The target was a reverse transcriptase RNase H-like domain-containing protein from Chenopodium quinoa: MTPPLLSKTADGKSLQLYLAVSTQAVSAVLAREAESQQLPVYYISKTLLSVETRYSSLEKLVLALVVASRKIRHYFETHPIVVKTNYSVKVVLRRPELTG

We started from this antibody Fv, with each chain numbered sequentially: VH: DVQLQESGPSLVKPSQTLSLTCSVTGDSITSGSWSWIRKFPGNRLEYMGYVRSNGNAYYNPSLKSRISITRDTSKNQYYLDLNSVTTEDTATYYCANGNLEYWGQGTLVTVSA VL: DIVLTQSPATLSVTPGNSVSLSCRASQSDRVVPHWYQQKSHESPRLLIKYTFYRMSGIPSRFSGSGSGTDFTLSINSVETEDFGMYFCQQTRDRTTTFGGGTKLEIK

Predicted complex (target, then binder):
């Protein structure tokens, strides 16, 4: 695919990760929303494997997050990530800030 | 919550400047970006431009020579000026925040002699 | 510039039936359109953000999908309050554009 996004993500600035799940797929959009501006940075979609289609909505949400974190690891390592879902859960993620 | 309200004249003559005000409540206009959008007869939407928290504005290139978006932070208002209007500028004008989630009710501006 | 082409221009449907509204983008890179509804005498209302993220308060009968250049707003079991105009919108590199709209009307 093409090189990384030309609109520079300012290092250390918060990025928003929007997650959506369906019966057949999980999707994510990474965006910068500084000053109420919506600037998409990256888009991820995965068609679910047969066994994954039988996961609960929450399990699919976790899968979506795992898939996203792997595909856009660089952004997770350099920015705080605010996760947005239709569930009332907001999580700020950083490069394995699980150590921090 | 953020609320936006357009105000200004409903009738403007050709060649004049169309001037509109957006009054914002529920948030400070210095904390984000603020947009103007218009809807023509026939339901076509056109994004006109926005002003950032630092006061810099960005405009649709099709309007660049005629448009100005400014603000008055003490009144929590921002403004649209569109110069040299023609009947083709007849539209409903909306103010909205930068991500286009909160919109004003819209104001119809007719340009006619 | 990114052009968003919506089809059909008008879609007539009997309440209770399901419909799909199309938005096609002229480019695919970083295009994840949003969807708005505008009823008569109202301002536009954001339904779906980033192609598939349904906004709080939007009924679950609305859903978005698509990738690349082809995007769809689906309405399962259309209700009478759903009639009106539907627009897709995108912003990339500070350039914001709207589709031409689809009018959803009662059959």
């Amino acid at each position: 695919m093409t090189p990384p996004l030309l609109s520079k993500t300012a290092d250390g600035k918060s990025l928003q990760l929007y997650l959506a799940v369906s019966t057949q797929a999980v999707s994510a959009v990474l965006a910068r929303e500084a000053e109420s501006q919506q600037l998409p940075v990256y888009y991820i979609s995965k068609t679910l494997l047969s066994v994954e289609t039988r996961y609960s909505s929450l399990e699919k949400l976790v899968l979506a997050l795992v898939v996203a974190s792997r595909k856009i690891r660089h952004y997770f390592e350099t920015h705080p990530i605010v996760v947005k879902t239709n569930y009332s859960v907001k999580v700020v993620l950083r490069r394995p800030e699980l150590t921090g | 919550d953020v609320q936006l309200q357009e105000s200004g004249p409903s009738l403007v003559k050709p060649s004049q400047t169309l001037s509109l005000t957006c009054s914002v409540t529920g948030d400070s206009i210095t904390s984000g970006s603020w947009s103007w959008i218009r809807k023509f007869p026939g339901n076509r939407l056109e994004y006109m431009g926005y002003v950032r928290s630092n006061g810099n504005a960005y405009y649709n290139p099709s309007l660049k020579s005629r448009i100005s978006i400014t603000r008055d932070t003490s009144k929590n208002q921002y403004y649209l000026d569109l110069n040299s209007v023609t009947t083709e500028d007849t539209a409903t004008y909306y103010c909205a925040n930068g991500n286009l989630e909160y919109w004003g009710q819209g104001t119809l501006v007719t340009v006619s002699a | 510039d990114i052009v968003l082409t919506q089809s059909p221009a008008t879609l007539s449907v009997t309440p209770g039936n399901s419909v799909s509204l199309s938005c096609r983008a002229s480019q695919s890179d970083r295009v994840v359109p949003h969807w708005y509804q505008q009823k008569s005498h109202e301002s536009p209302r954001l339904l779906i953000k980033y192609t598939f993220y349904r906004m709080s308060g939007i009924p679950s009968r609305f859903s978005g999908s698509g990738s690349g250049t082809d995007f769809t707003l689906s309405i399962n079991s259309v209700e009478t309050e759903d009639f009106g105009m539907y627009f897709c919108q995108q912003t990339r590199d500070r350039t914001t554009t709207f589709g031409g709209g689809t009018k959803l009307e009662i059959k």

The site had two parts. One was a strand surface including target Y18, A20, S27, V29, A31 and Y43, which faced the light chain. The other was the polar turn from target E33 to Q38, where the heavy chain sat. Every structure and binding effect here was predicted by computation, and none was measured.

## Heavy-chain Y50W

We began in CDR-H2, where Y50 had no steady target contact. Compared with the starting design, our reference, Y50W was predicted to preserve affinity. The tryptophan packed against target Q37, and heavy-chain S33 and light-chain H34 gained hydrogen bonds, but these apparently added little. The reference stayed.

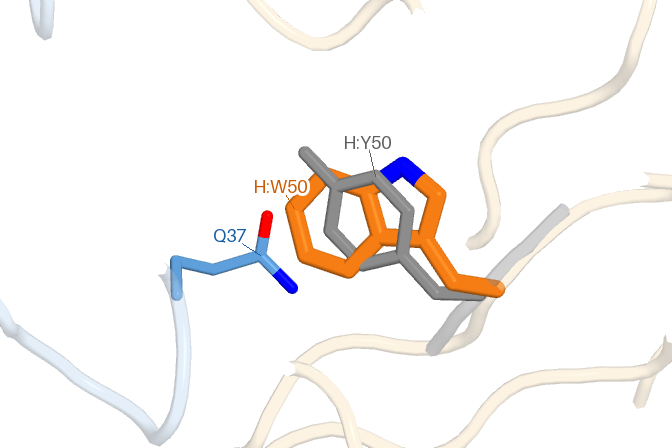
Heavy-chain Y50W near target Q37, with the old side chain gray, the new one orange and target residues blue. Each close-up shows one of several predicted models, with close polar atoms joined by dashes; a bond that most other predictions lack is treated as absent in the text.

## Heavy-chain N97S

N97, in CDR-H3, also lacked a steady contact. Applied to the reference, N97S was binding-neutral in the model and was not kept. Serine made no lasting contact either, which probably explains the indifference.

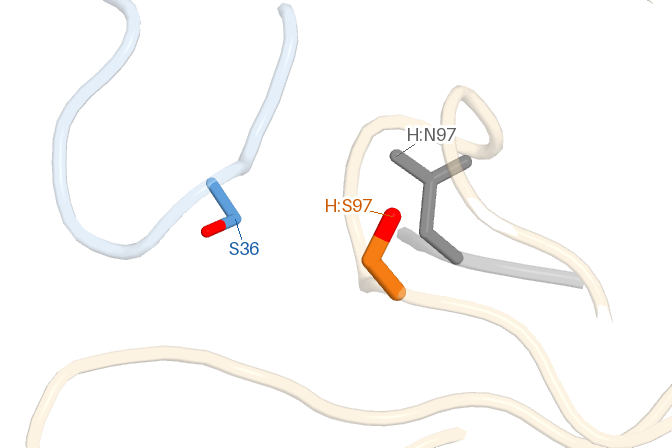
Heavy-chain N97S with target S36.

## Light-chain Y50L

The light chain's Y50, in CDR-L2, lay against target Y18, V29 and A31 and hydrogen-bonded to E33. Under Y50L, interaction with the target was predicted to be disfavoured. Leucine still reached Y18 and V29 but lost A31 and E33, and the salt bridge from light-chain K49 to E33 went too. A shorter, nonpolar side chain seemed unable to serve both the greasy surface and the acid beside it.

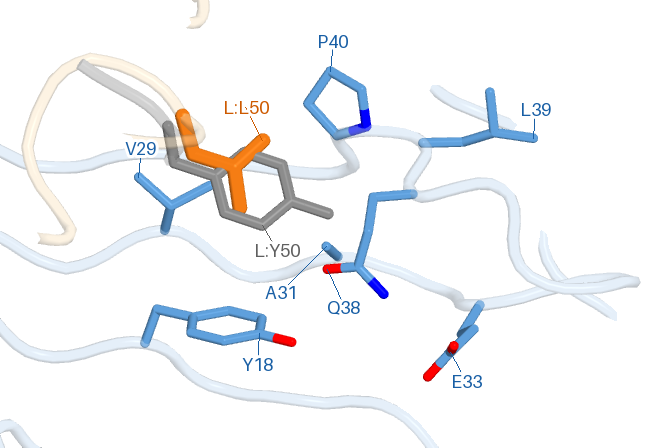
Light-chain Y50L among target Y18, V29, A31 and E33.

## Heavy-chain N99S with light-chain Y50S

Consider next that same tyrosine changed together with CDR-H3 N99, which touched target Q38 and made a backbone hydrogen bond with S36. The pair greatly worsened predicted binding. The mutant could not be placed reliably on the target, so we had no contacts to read. Losing the ring was a plausible cause, but the substitutions could not be separated.

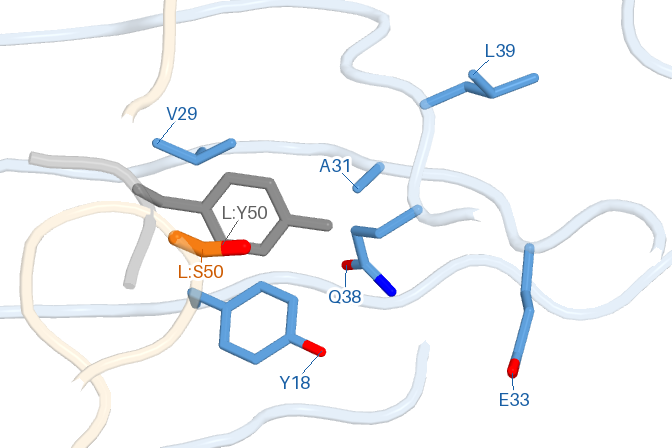
Light-chain Y50S with target Y18, V29, A31 and E33.

## Light-chain D93L

D93, in CDR-L3, only grazed target L39. In the modelled complex, D93L bound about as favorably as the reference, which stayed. Leucine found no regular partner, suggesting that this position lay outside the working interface.

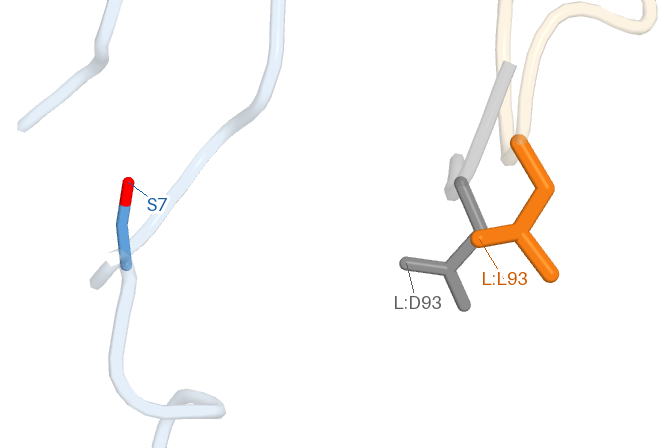
Light-chain D93L with target S7.

## Light-chain F52N

F52, in CDR-L2, covered target A20, S27, A28, V29 and Y43. Introduced into this binder, F52N was a predicted improvement and became the reference. Asparagine kept A20 and hydrogen-bonded to S27. Elsewhere, light-chain K49 and R54 gained hydrogen bonds to target Q38 and N86, while light-chain G66 lost one to Y43. The benefit may have come from this wider resettling as much as from the amide itself.

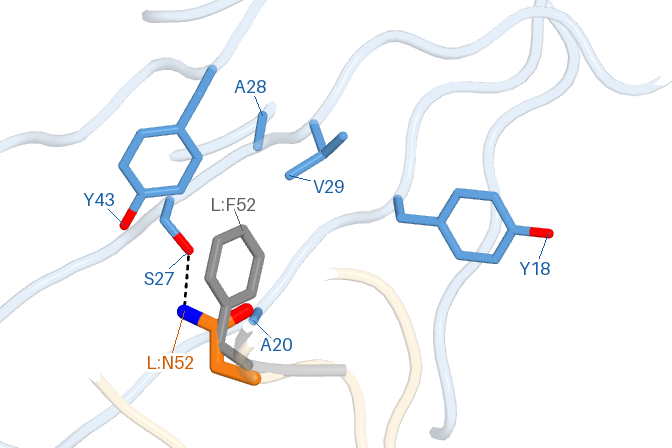
Light-chain F52N beside target A20, S27, V29 and Y43.

## Light-chain R30M

R30, in CDR-L1, now rested on target P40 and V41. Compared with the new reference, R30M was predicted to reduce affinity. Methionine settled on target L5, Y42 and Y43 instead, and the R54 bond to N86 disappeared. Arginine's mix of a long stem and a water-loving tip may have suited this edge better.

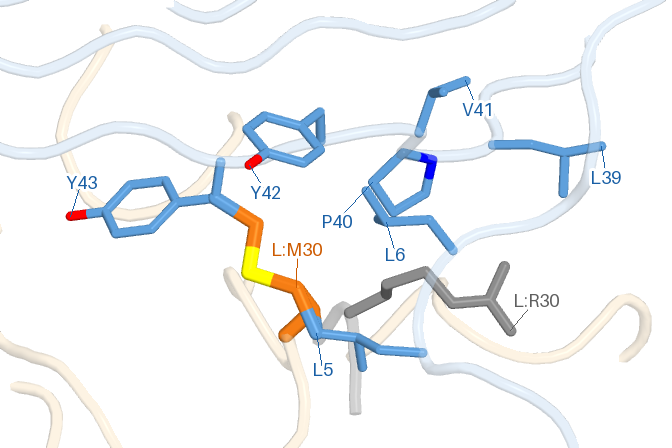
Light-chain R30M with target L5, P40, V41, Y42 and Y43.

## Heavy-chain R52N with S53N

Both residues were in CDR-H2. In the reference, R52 only brushed target E35, while S53 hydrogen-bonded to it through backbone and side chain. Applied together, the substitutions disfavored binding in the model. N52 remained marginal, and N53 lay against S36 without the bonds to E35. Removing both hydrogen bonds and a positive charge near a glutamate was probably costly, though neither substitution was tested alone.

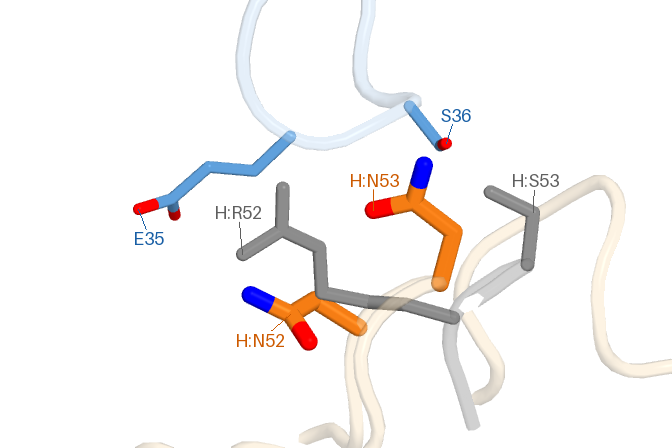
Heavy-chain R52N and S53N beside target E35 and S36.

## Heavy-chain S33D

S33, in CDR-H1, was in faint contact with target E35 and S36. Under S33D, the interaction was predicted to be disfavoured. Aspartate pressed against both, bringing its negative charge close to E35, and heavy-chain S53 lost its backbone bond to that glutamate. Repulsion was the likely reason.

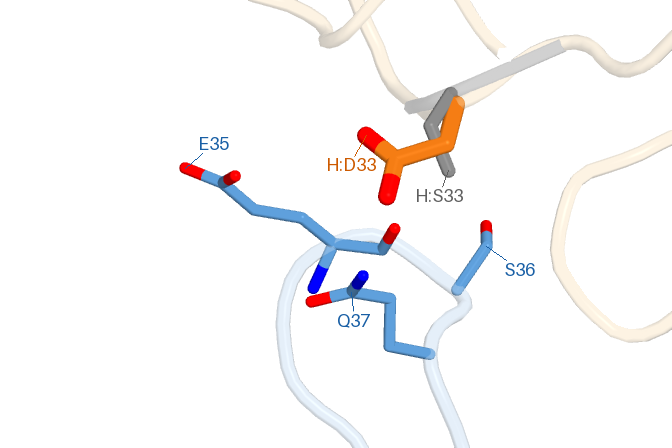
Heavy-chain S33D near target E35, S36 and Q37, with the old binder laid onto the new pose.

## Heavy-chain N99F

Now consider N99F, at the CDR-H3 residue that by then packed only against target Q38. It improved predicted binding and was carried forward. The ring spread across target E33, A34, E35, S36 and Q38. Even a polar turn offers backbone and side-chain carbons to lie against, and covering them probably outweighed losing the light-chain R54 bond to N86.

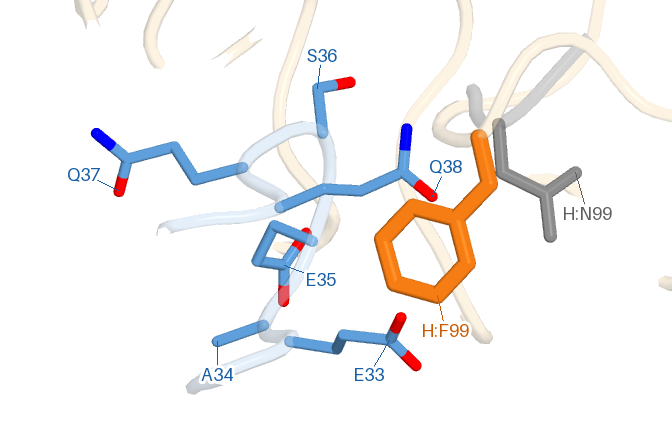
Heavy-chain N99F against the target stretch from E33 to Q38.

## Light-chain V32I with R54K

V32, in CDR-L1, packed against target V29, P40 and Y43, while R54, in CDR-L2, was barely within reach of N86. In the modelled complex, this mutant bound less favorably than the reference. Both new residues kept the old contacts, although light-chain K49 lost its bond to Q38. The contacts did not clearly explain the result or single out either substitution.

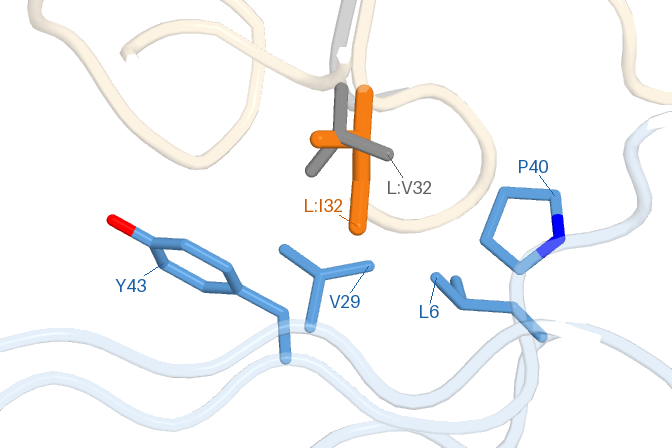
Light-chain V32I with target L6, V29, P40 and Y43.

## Light-chain Y50F

This substitution removed just the hydroxyl from the tyrosine that packed on target Y18, V29, A31 and E33 and hydrogen-bonded to E33. Introduced into the reference, Y50F was a large predicted setback. The ring kept Y18, V29 and A31 and reached P40, but lost E33, while heavy-chain contacts with E35 and S36 slipped. Leucine had lost the same hydrogen bond, so we could infer that the hydroxyl helped anchor the interface.

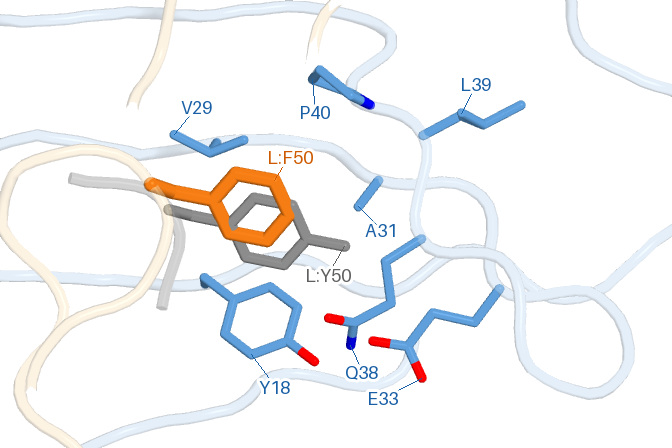
Light-chain Y50F among target Y18, V29, A31, E33 and P40.

## Light-chain T91W

T91, in CDR-L3, touched target Q38 and hydrogen-bonded to its backbone. Compared with the reference, T91W was predicted to reduce affinity. Tryptophan reached S36 and made its own bond to Q38, and heavy-chain R52 regained a salt bridge with E35. However, the backbone bond went, and light-chain V32 left Y43. The bulk may have shifted the light chain on the strands.

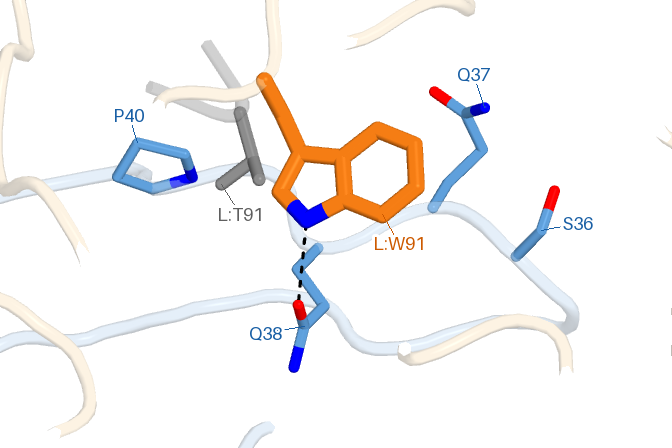
Light-chain T91W beside target S36, Q37, Q38 and P40.

## Light-chain V32L with N52F

V32 sat on target V29, P40 and Y43, and N52 touched A20 and hydrogen-bonded to S27. Applied to the reference, V32L and the return to phenylalanine together favored binding in the model, and both were kept. Leucine held valine's partners, F52 covered S27, V29, Y43 and S45, and light-chain Y50 extended to Q38 and P40.

Why would phenylalanine serve now, when replacing it had helped earlier? It sat differently, toward S45 and away from A20, so its value may have depended on its neighbours. Neither substitution could take the credit alone.

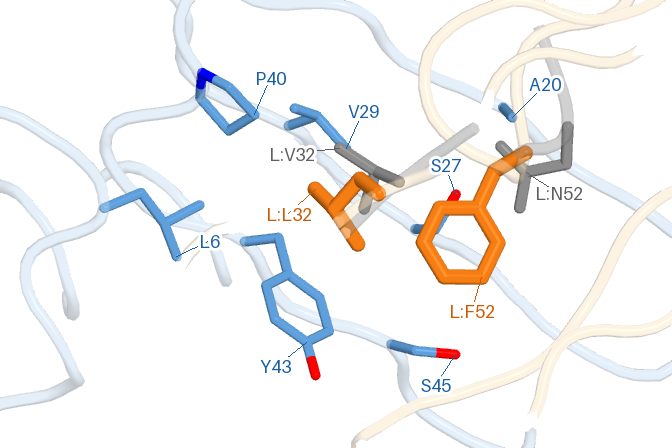
Light-chain V32L and N52F with target S27, V29, P40, Y43 and S45.

## Heavy-chain Y50H with G98S

Heavy-chain Y50 now touched target S36, and G98, in CDR-H3, skimmed E35 and S36. Under this pair, the interaction was predicted to be essentially unaffected, so the reference stayed. Histidine kept S36 and serine bonded to the backbone of E35, but heavy-chain F99 lost its contact with E35. Gain and loss may have cancelled.

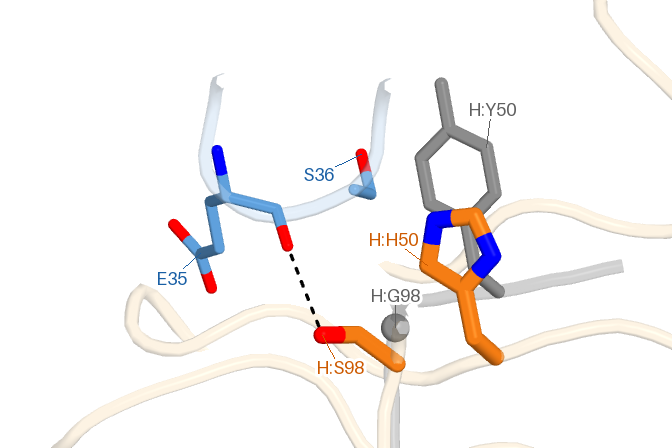
Heavy-chain Y50H and G98S beside target E35 and S36.

The best design overall was therefore the mutant carrying heavy-chain N99F and light-chain V32L, with light-chain F52 restored: VH: DVQLQESGPSLVKPSQTLSLTCSVTGDSITSGSWSWIRKFPGNRLEYMGYVRSNGNAYYNPSLKSRISITRDTSKNQYYLDLNSVTTEDTATYYCANGFLEYWGQGTLVTVSA VL: DIVLTQSPATLSVTPGNSVSLSCRASQSDRVLPHWYQQKSHESPRLLIKYTFYRMSGIPSRFSGSGSGTDFTLSINSVETEDFGMYFCQQTRDRTTTFGGGTKLEIK

It was predicted to bind far better than the start, with a confidently modelled interface.

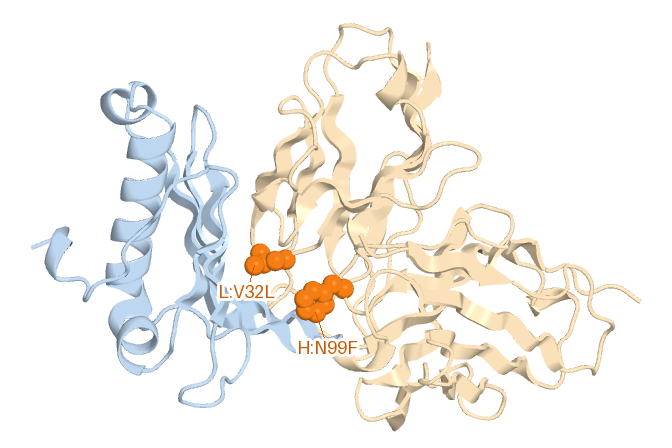
The whole final complex, with the target pale blue, the binder pale orange and side chains that differ from the start as orange spheres.

So what did this target want? On the strands, the predictions favored tyrosine at light-chain 50, with its ring on target Y18, V29 and A31 and its hydroxyl on E33, supported by light-chain K49 and Y53. They favored hydrophobic cover over target V29, P40 and Y43, best supplied by light-chain L32 and F52 together, although asparagine at 52 had been preferred in an earlier setting.

At the turn, they favored an aromatic ring at heavy-chain 99, hydrogen-bonding or positive partners for target E35 at heavy-chain 33, 52 and 53, and a small polar residue at light-chain 91. They argued against an acid beside E35, tryptophan at light-chain 91, methionine in place of light-chain R30 and, most clearly, giving up the light-chain Y50 hydroxyl.